Researcher: The target is an archaeal KEOPS complex component: MLLIEKIDNHCLLRLGFSNAIISDPEQTLKQLRSINNQTEVQLVKADLIAGPEHLQFAARNAFHSFKGKRRRSKSLAMELLLYISCQRQIAKAIRFLGVDSKDSRITIVALSESRAALEELAREAQSIVGGTPDDDLIEIQSEQRVARLQRSYGIPSRAMEAARFEGETDSSVLKRLIVERSALLDIQD

The starting binder is: SELELKIFFFKRTSAQIKNYIKKIKKTYKETGDIEKVKKMIEDAISLTKLHLKLGEEVIKLAN

Predicted complex (target, then binder):
């Protein structure tokens, strides 16, 4: 249920909800952020997440980019969205990964130095987004999910086969490619 | 730490480059398809450039 883990000197919260009711995504995100002022919060399409490692590494890389010389955005929450989406421009990241009113499978991703602040956010989240807690939403559990992630991130099957290590599953290759693209976002090319 | 994270990805990209080279050799031997091999080499070059930049970041963080 409650998925809070320590990463470097922050904590990362990830909460999945199925059958969520997001009539006004901007207002919903504002409500989530108003629970306390110690959290950096994003509301993202669960179907575009490639498992927990995708979020874990994105959070680490976003944190270091934001605190360092390579900051690309005005807030840690926005930096997080860039690294999860593998986009360099915030407008593209929002269009790609941001929840719209048709999305019912969503994930709340948040960073804070305070575990207690993330616990408070977690307790209040369901009443704001509706639906049912579902911690497995972000896992790659089907070929349909693999195909969707490939299409969305622009990873054709030939790129999957080129990158595949001996015996590696489709989900493992795809996750590794997305995580690597995210991690290399701060390297100019 | 940031240094440890950068080293982790430096190692990961090194392994991927080695894997690309292995597959390039196999593809050429088995098919002779030059256009496919060229695309694979382009992918390897692109990743190698990023790998080198990542190595530079590791050195900066170690200092």
């Amino acid at each position: 249920m409650l998925l809070i883990e320590k990463i470097d000197n922050h904590c990362l919260l990830r909460l999945g909800f199925s059958n969520a009711i997001i009539s006004d995504p901007e207002q919903t995100l504002k409500q989530l952020r108003s629970i306390n002022n110690q959290t950096e919060v994003q509301l993202v399409k669960a179907d575009l997440i490639a498992g927990p490692e995708h979020l874990q590494f994105a959070a680490r890389n976003a944190f270091h980019s934001f605190k360092g010389k390579r900051r690309r955005s005005k807030s840690l929450a926005m930096e997080l969205l860039l690294y999860i989406s593998c986009q360099r421009q915030i407008a593209k990241a929002i269009r790609f990964l941001g929840v719209d009113s048709k999305d019912s499978r969503i994930t709340i991703v948040a960073l804070s130095e305070s575990r207690a602040a993330l616990e408070e956010l977690a307790r209040e989240a369901q009443s704001i987004v509706g639906g049912t807690p579902d911690d497995d939403l972000i896992e790659i559990q089907s070929e349909q999910r693999v195909a969707r992630l490939q299409r969305s991130y622009g990873i054709p099957s030939r790129a999957m086969e080129a990158a595949r290590f001996e015996g590696e599953t489709d989900s493992s290759v795809l996750k590794r490619l997305i995580v690597e693209r995210s991690a290399l976002l701060d390297i100019q090319d | 730490s940031e240094l440890e994270l950068k080293i982790f990805f430096f190692k990961r990209t090194s392994a991927q480059i080695k894997n690309y080279i292995k597959k390039i050799k196999k593809t050429y031997k088995e098919t002779g398809d030059i256009e496919k091999v060229k695309k694979m080499i382009e992918d390897a070059i692109s990743l190698t450039k990023l790998h080198l930049k990542l190595g530079e970041e590791v050195i900066k963080l170690a200092n």

Modeller: All structures and binding effects here are computed, not measured.

Researcher: Binder Q16, in the first helix, lies against target A163 and hydrogen-bonds to its backbone and to R176. Is Q16N predicted to help or hurt?

Modeller: Neither, so the starting design remains the current lead. The shorter amide keeps target R176 and trades A163 for a hydrogen bond to E180, apparently an even exchange.

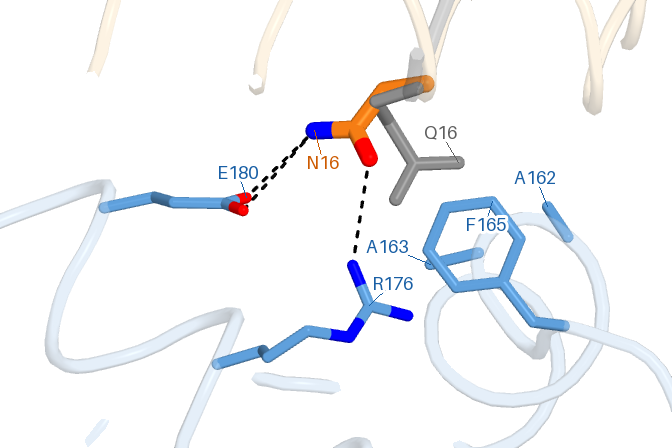
Q16N near target A163, R176 and E180, with the old side chain gray, the new one orange and target residues blue. In every panel, a dashed line is a polar contact in that particular model; only those that persist from model to model count as bonds in the text.

Researcher: Binder E2 rests on target H64, and A15 grazes F165. Does E2L+A15E improve predicted recognition?

Modeller: No, it is about the same, and neither swap is kept. Both positions retain their partners, though binder R12 loses its salt bridge to target E180.

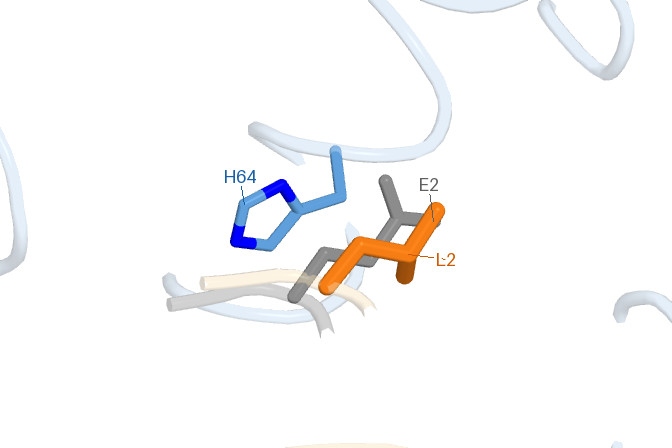
E2L beside target H64.

Researcher: Binder F9 sits among target F57, V179, E180 and A183. Would one expect F9L to bind less well?

Modeller: Yes, much weaker binding is expected. The mutant has no reliable placement. Leucine probably cannot fill this largely hydrophobic site as the aromatic ring does.

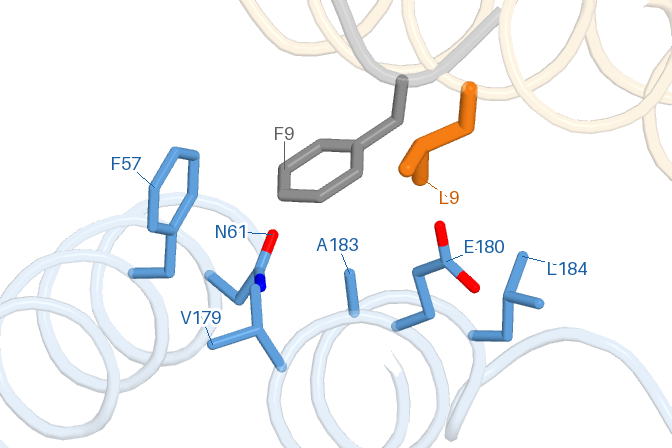
F9L among target F57, V179, E180 and A183.

Researcher: Binder R12 pairs with target E180 but also presses against the like-charged R176. Predicted gain, loss or no change from R12I?

Modeller: A loss. Isoleucine only brushes those residues, and binder Q16 lets go of target A163. Losing these contacts seems to outweigh any relief from repulsion.

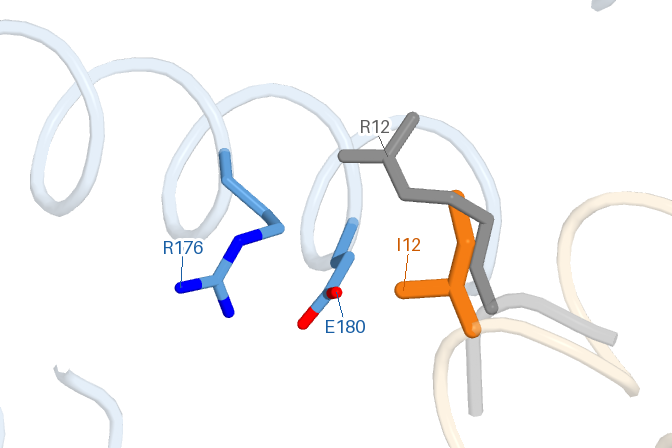
R12I near target R176 and E180.

Researcher: Back at binder E2, against target H64, how does E2N look in the predictions?

Modeller: Promising: binding improves, and this mutant becomes the current lead. Asparagine still touches H64, so contacts don't explain the gain. Shedding negative charge may help, although the mutant with leucine here showed no benefit.

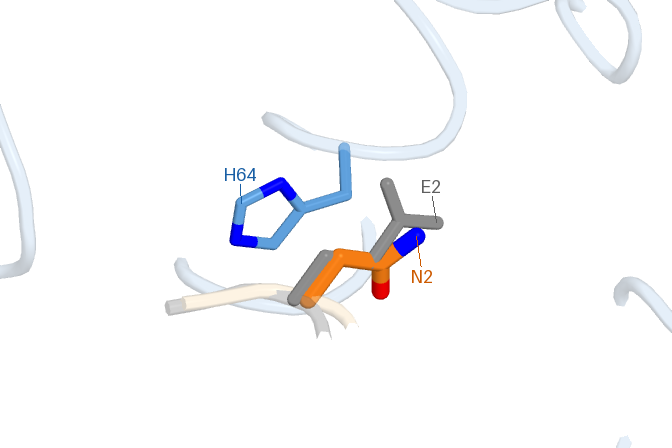
E2N beside target H64.

Researcher: Binder Q16 holds target A163 and R176, while T48, in the second helix, has no lasting contact. Should Q16N+T48S help or hurt?

Modeller: It hurts predicted binding. N16 again trades target A163 for E180, and S48 makes no lasting contact either. Q16N alone was neutral earlier, so T48S or the changed background may matter.

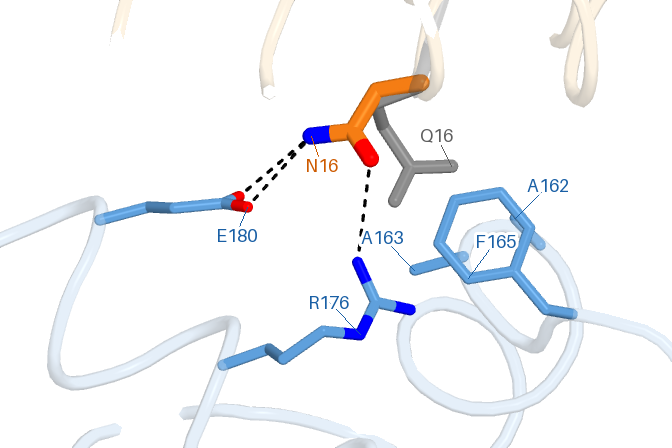
Q16N near target A163, R176 and E180.

Researcher: Binder R12 lies against target R176, and D43 forms a salt bridge with R158. Does R12E+D43Y improve predicted recognition?

Modeller: No, it worsens greatly, with no dependable binding arrangement. Tyrosine cannot supply the salt bridge, and glutamate might be repelled by target E180, but the effects cannot be separated.

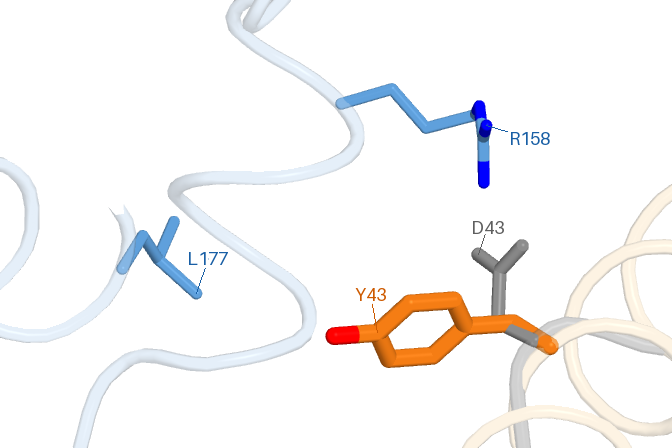
D43Y overlaid on the earlier design's pose, near target R158 and L177.

Researcher: Binder S1 skims target D8 and H64, and F8 leans on F57. Would one anticipate weaker binding from S1N+F8L?

Modeller: No, better binding is anticipated, and both swaps join the current lead. Binder N1 hydrogen-bonds through its backbone to target D8, while L8 still meets F57. Binder R12 also leaves target R176 for F57, perhaps easing repulsion. Either swap could be responsible.

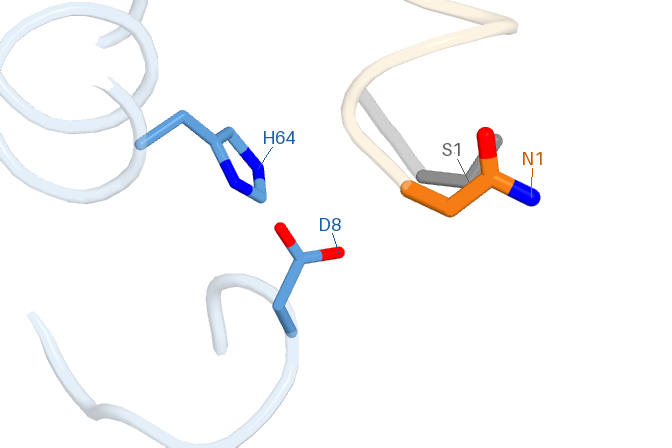
S1N near target D8 and H64.

Researcher: Binder L8 now covers target F57. Computed gain, loss or no change from L8A?

Modeller: A large loss. Alanine has no lasting hold on the target, binder R12 also leaves F57, and binder L5 leaves N61. Phenylalanine and leucine both reach F57, suggesting that this position needs hydrophobic bulk but no ring.

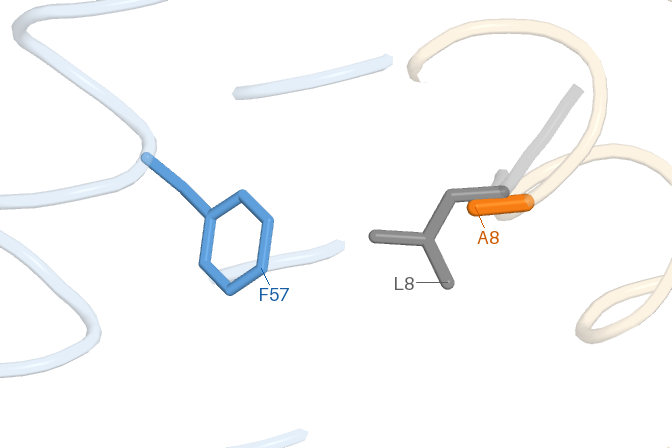
L8A beside target F57.

Researcher: Binder N2 touches target H64, and M40 has no consistent partner. How does N2E+M40D look for predicted binding?

Modeller: Poor: it deteriorates sharply, and the binder finds no convincing position. Both swaps add negative charge and one undoes an earlier gain, but this mutant cannot apportion the blame.

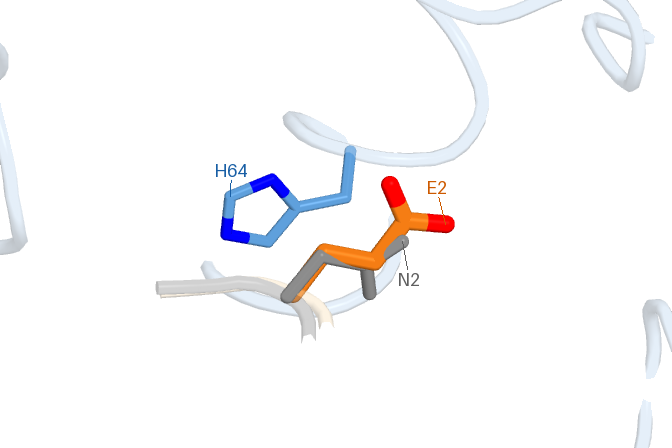
N2E overlaid on the earlier design's pose, beside target H64.

Researcher: Binder M40 still has no partner, while L50 rests on target L184 and Q188. Is M40D+L50K predicted to help or hurt?

Modeller: It helps, and both swaps enter the current lead. Binder D40 forms a salt bridge with target R158 and touches A162. K50 lies along target L184 and I187, where its hydrocarbon stem plausibly stands in for leucine. Neither swap earns sole credit, but D40 is evidently acceptable in this setting, which casts suspicion on N2E in the previous mutant.

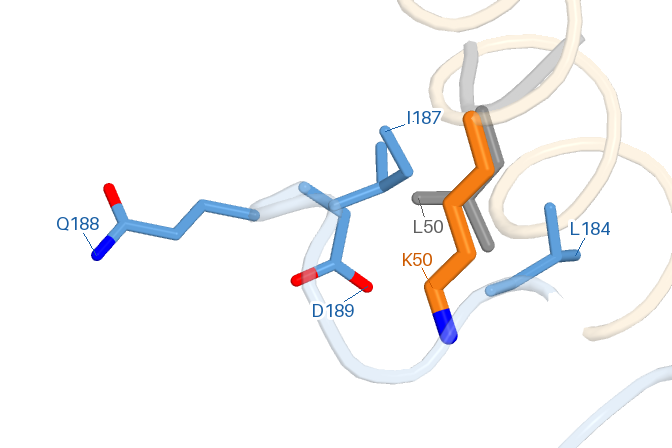
L50K near target L184, I187, Q188 and D189.

Researcher: Binder L47 sits against target E180. Does L47T improve predicted recognition?

Modeller: No, it becomes far worse, and no trustworthy complex emerges. Threonine is shorter, more polar and less suited to helices, so it may weaken both this contact and the binder's fold.

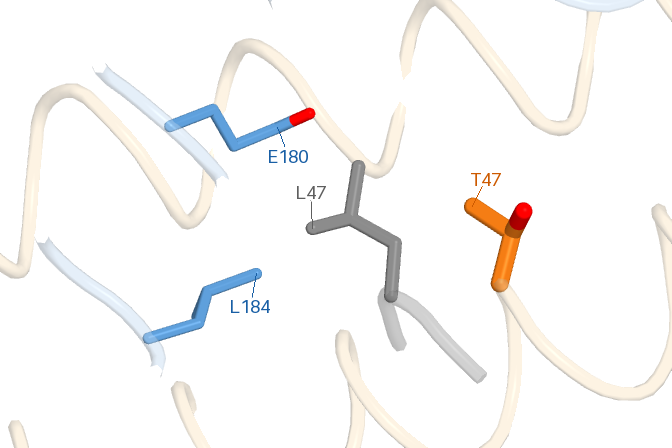
L47T near target E180 and L184.

Researcher: Binder L8 meets target F57, and L47 meets E180. Would one expect L8A+L47A to bind less well?

Modeller: Yes, far weaker binding is expected, with the placement uncertain. Both helices lose hydrophobic bulk. L8A was already damaging alone, so this says little about L47A.

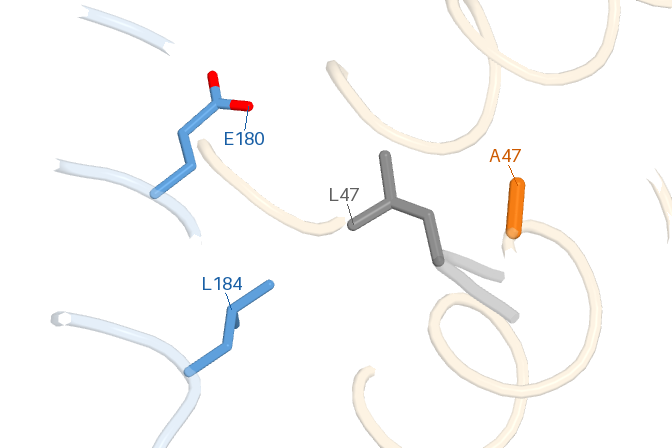
L47A near target E180 and L184.

Researcher: Binder D43 pairs with target R158, and K50 runs along L184 and I187. Predicted gain, loss or no change from D43Q+K50P?

Modeller: A large loss, leaving no credible docked structure. Glutamine gives up the salt bridge's charge and proline probably disrupts the second helix. Either could suffice.

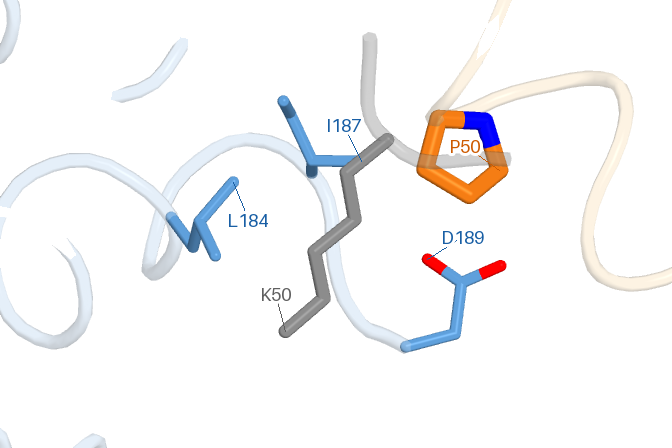
K50P near target L184, I187 and D189.

Researcher: Binder Q16 hydrogen-bonds to target R176 and the A163 backbone, and K23 to the backbone of E161 and R164. How does Q16I+K23Y look in the predictions?

Modeller: Poor; binding deteriorates greatly. The binder shifts, with I16 against target A162 and A163 and Y23 against R158. Those hydrogen bonds disappear, and binder L8 comes off target F57. The polar side chains probably helped hold the binder in register.

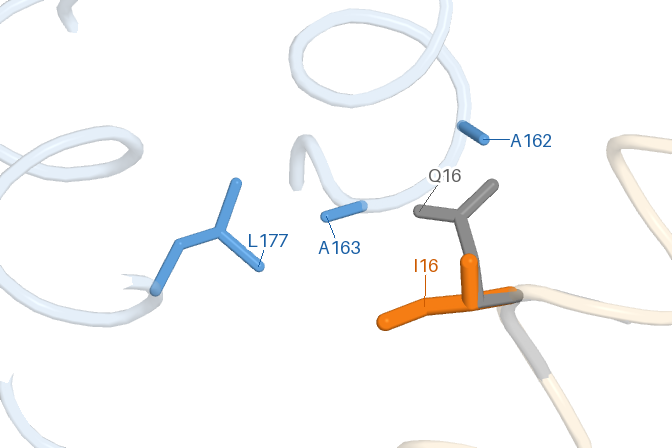
Q16I near target A162, A163 and L177, with the old binder overlaid on the new pose.

Researcher: Binder K50 contacts target L184 and I187, while L54 just reaches L184. Should K50Y+L54F help or hurt?

Modeller: It hurts predicted binding badly, and where the mutant sits is unclear. Aromatic rings on neighbouring helical turns may crowd this edge, though neither swap is isolated.

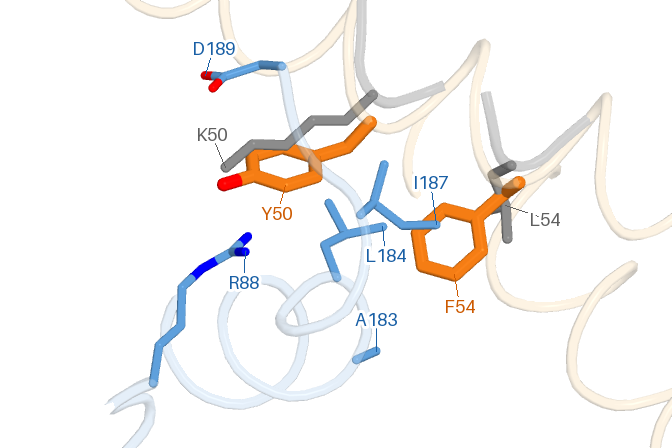
K50Y+L54F overlaid on the earlier design's pose, near target A183, L184, I187 and D189.

Researcher: Which design comes out best, and what does this target want?

Modeller: The best carries S1N+E2N+F8L+M40D+L50K and is predicted to bind far better than the start, with a confidently modelled interface: NNLELKILFFKRTSAQIKNYIKKIKKTYKETGDIEKVKKDIEDAISLTKKHLKLGEEVIKLAN

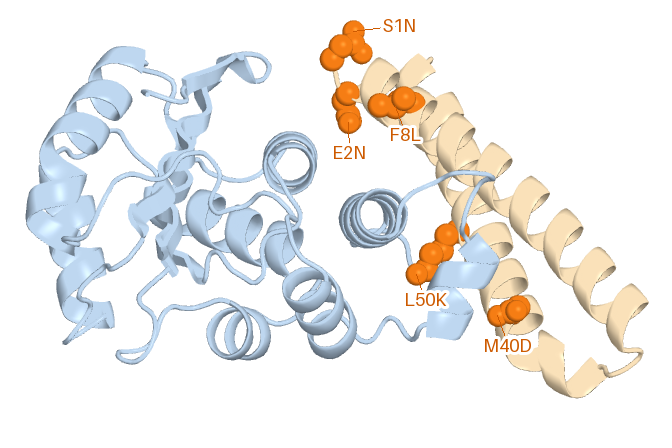
The final complex, with the target pale blue, the binder pale orange and side chains that differ from the start as orange spheres.

Modeller: On the binder's first helix, the predictions favor a hydrophobic cluster around target F57: L5, a leucine-sized residue at 8, and phenylalanine at 9, which also reaches target V179 and A183. They prefer asparagine to glutamate at binder position 2, and arginine to isoleucine at 12. Binder K6 pairs with target D186, while polar Q16, N19 and K23 hydrogen-bond to the target backbone between E161 and R164.

On the second helix, they favor acidic residues at 40 and 43 facing target R158, leucine at 47 against target E180, and lysines at 50 and 53 along target L184, I187 and Q188. Apart from position 47, this rests on paired swaps and modelled contacts.

They disfavor alanine at binder position 8, leucine at 9 and threonine at 47. With less certainty about the individual swaps, they also argue against removing the charge at 43, replacing the polar residues at 16 and 23 with hydrophobic ones, and placing proline at 50 or aromatic rings at both 50 and 54.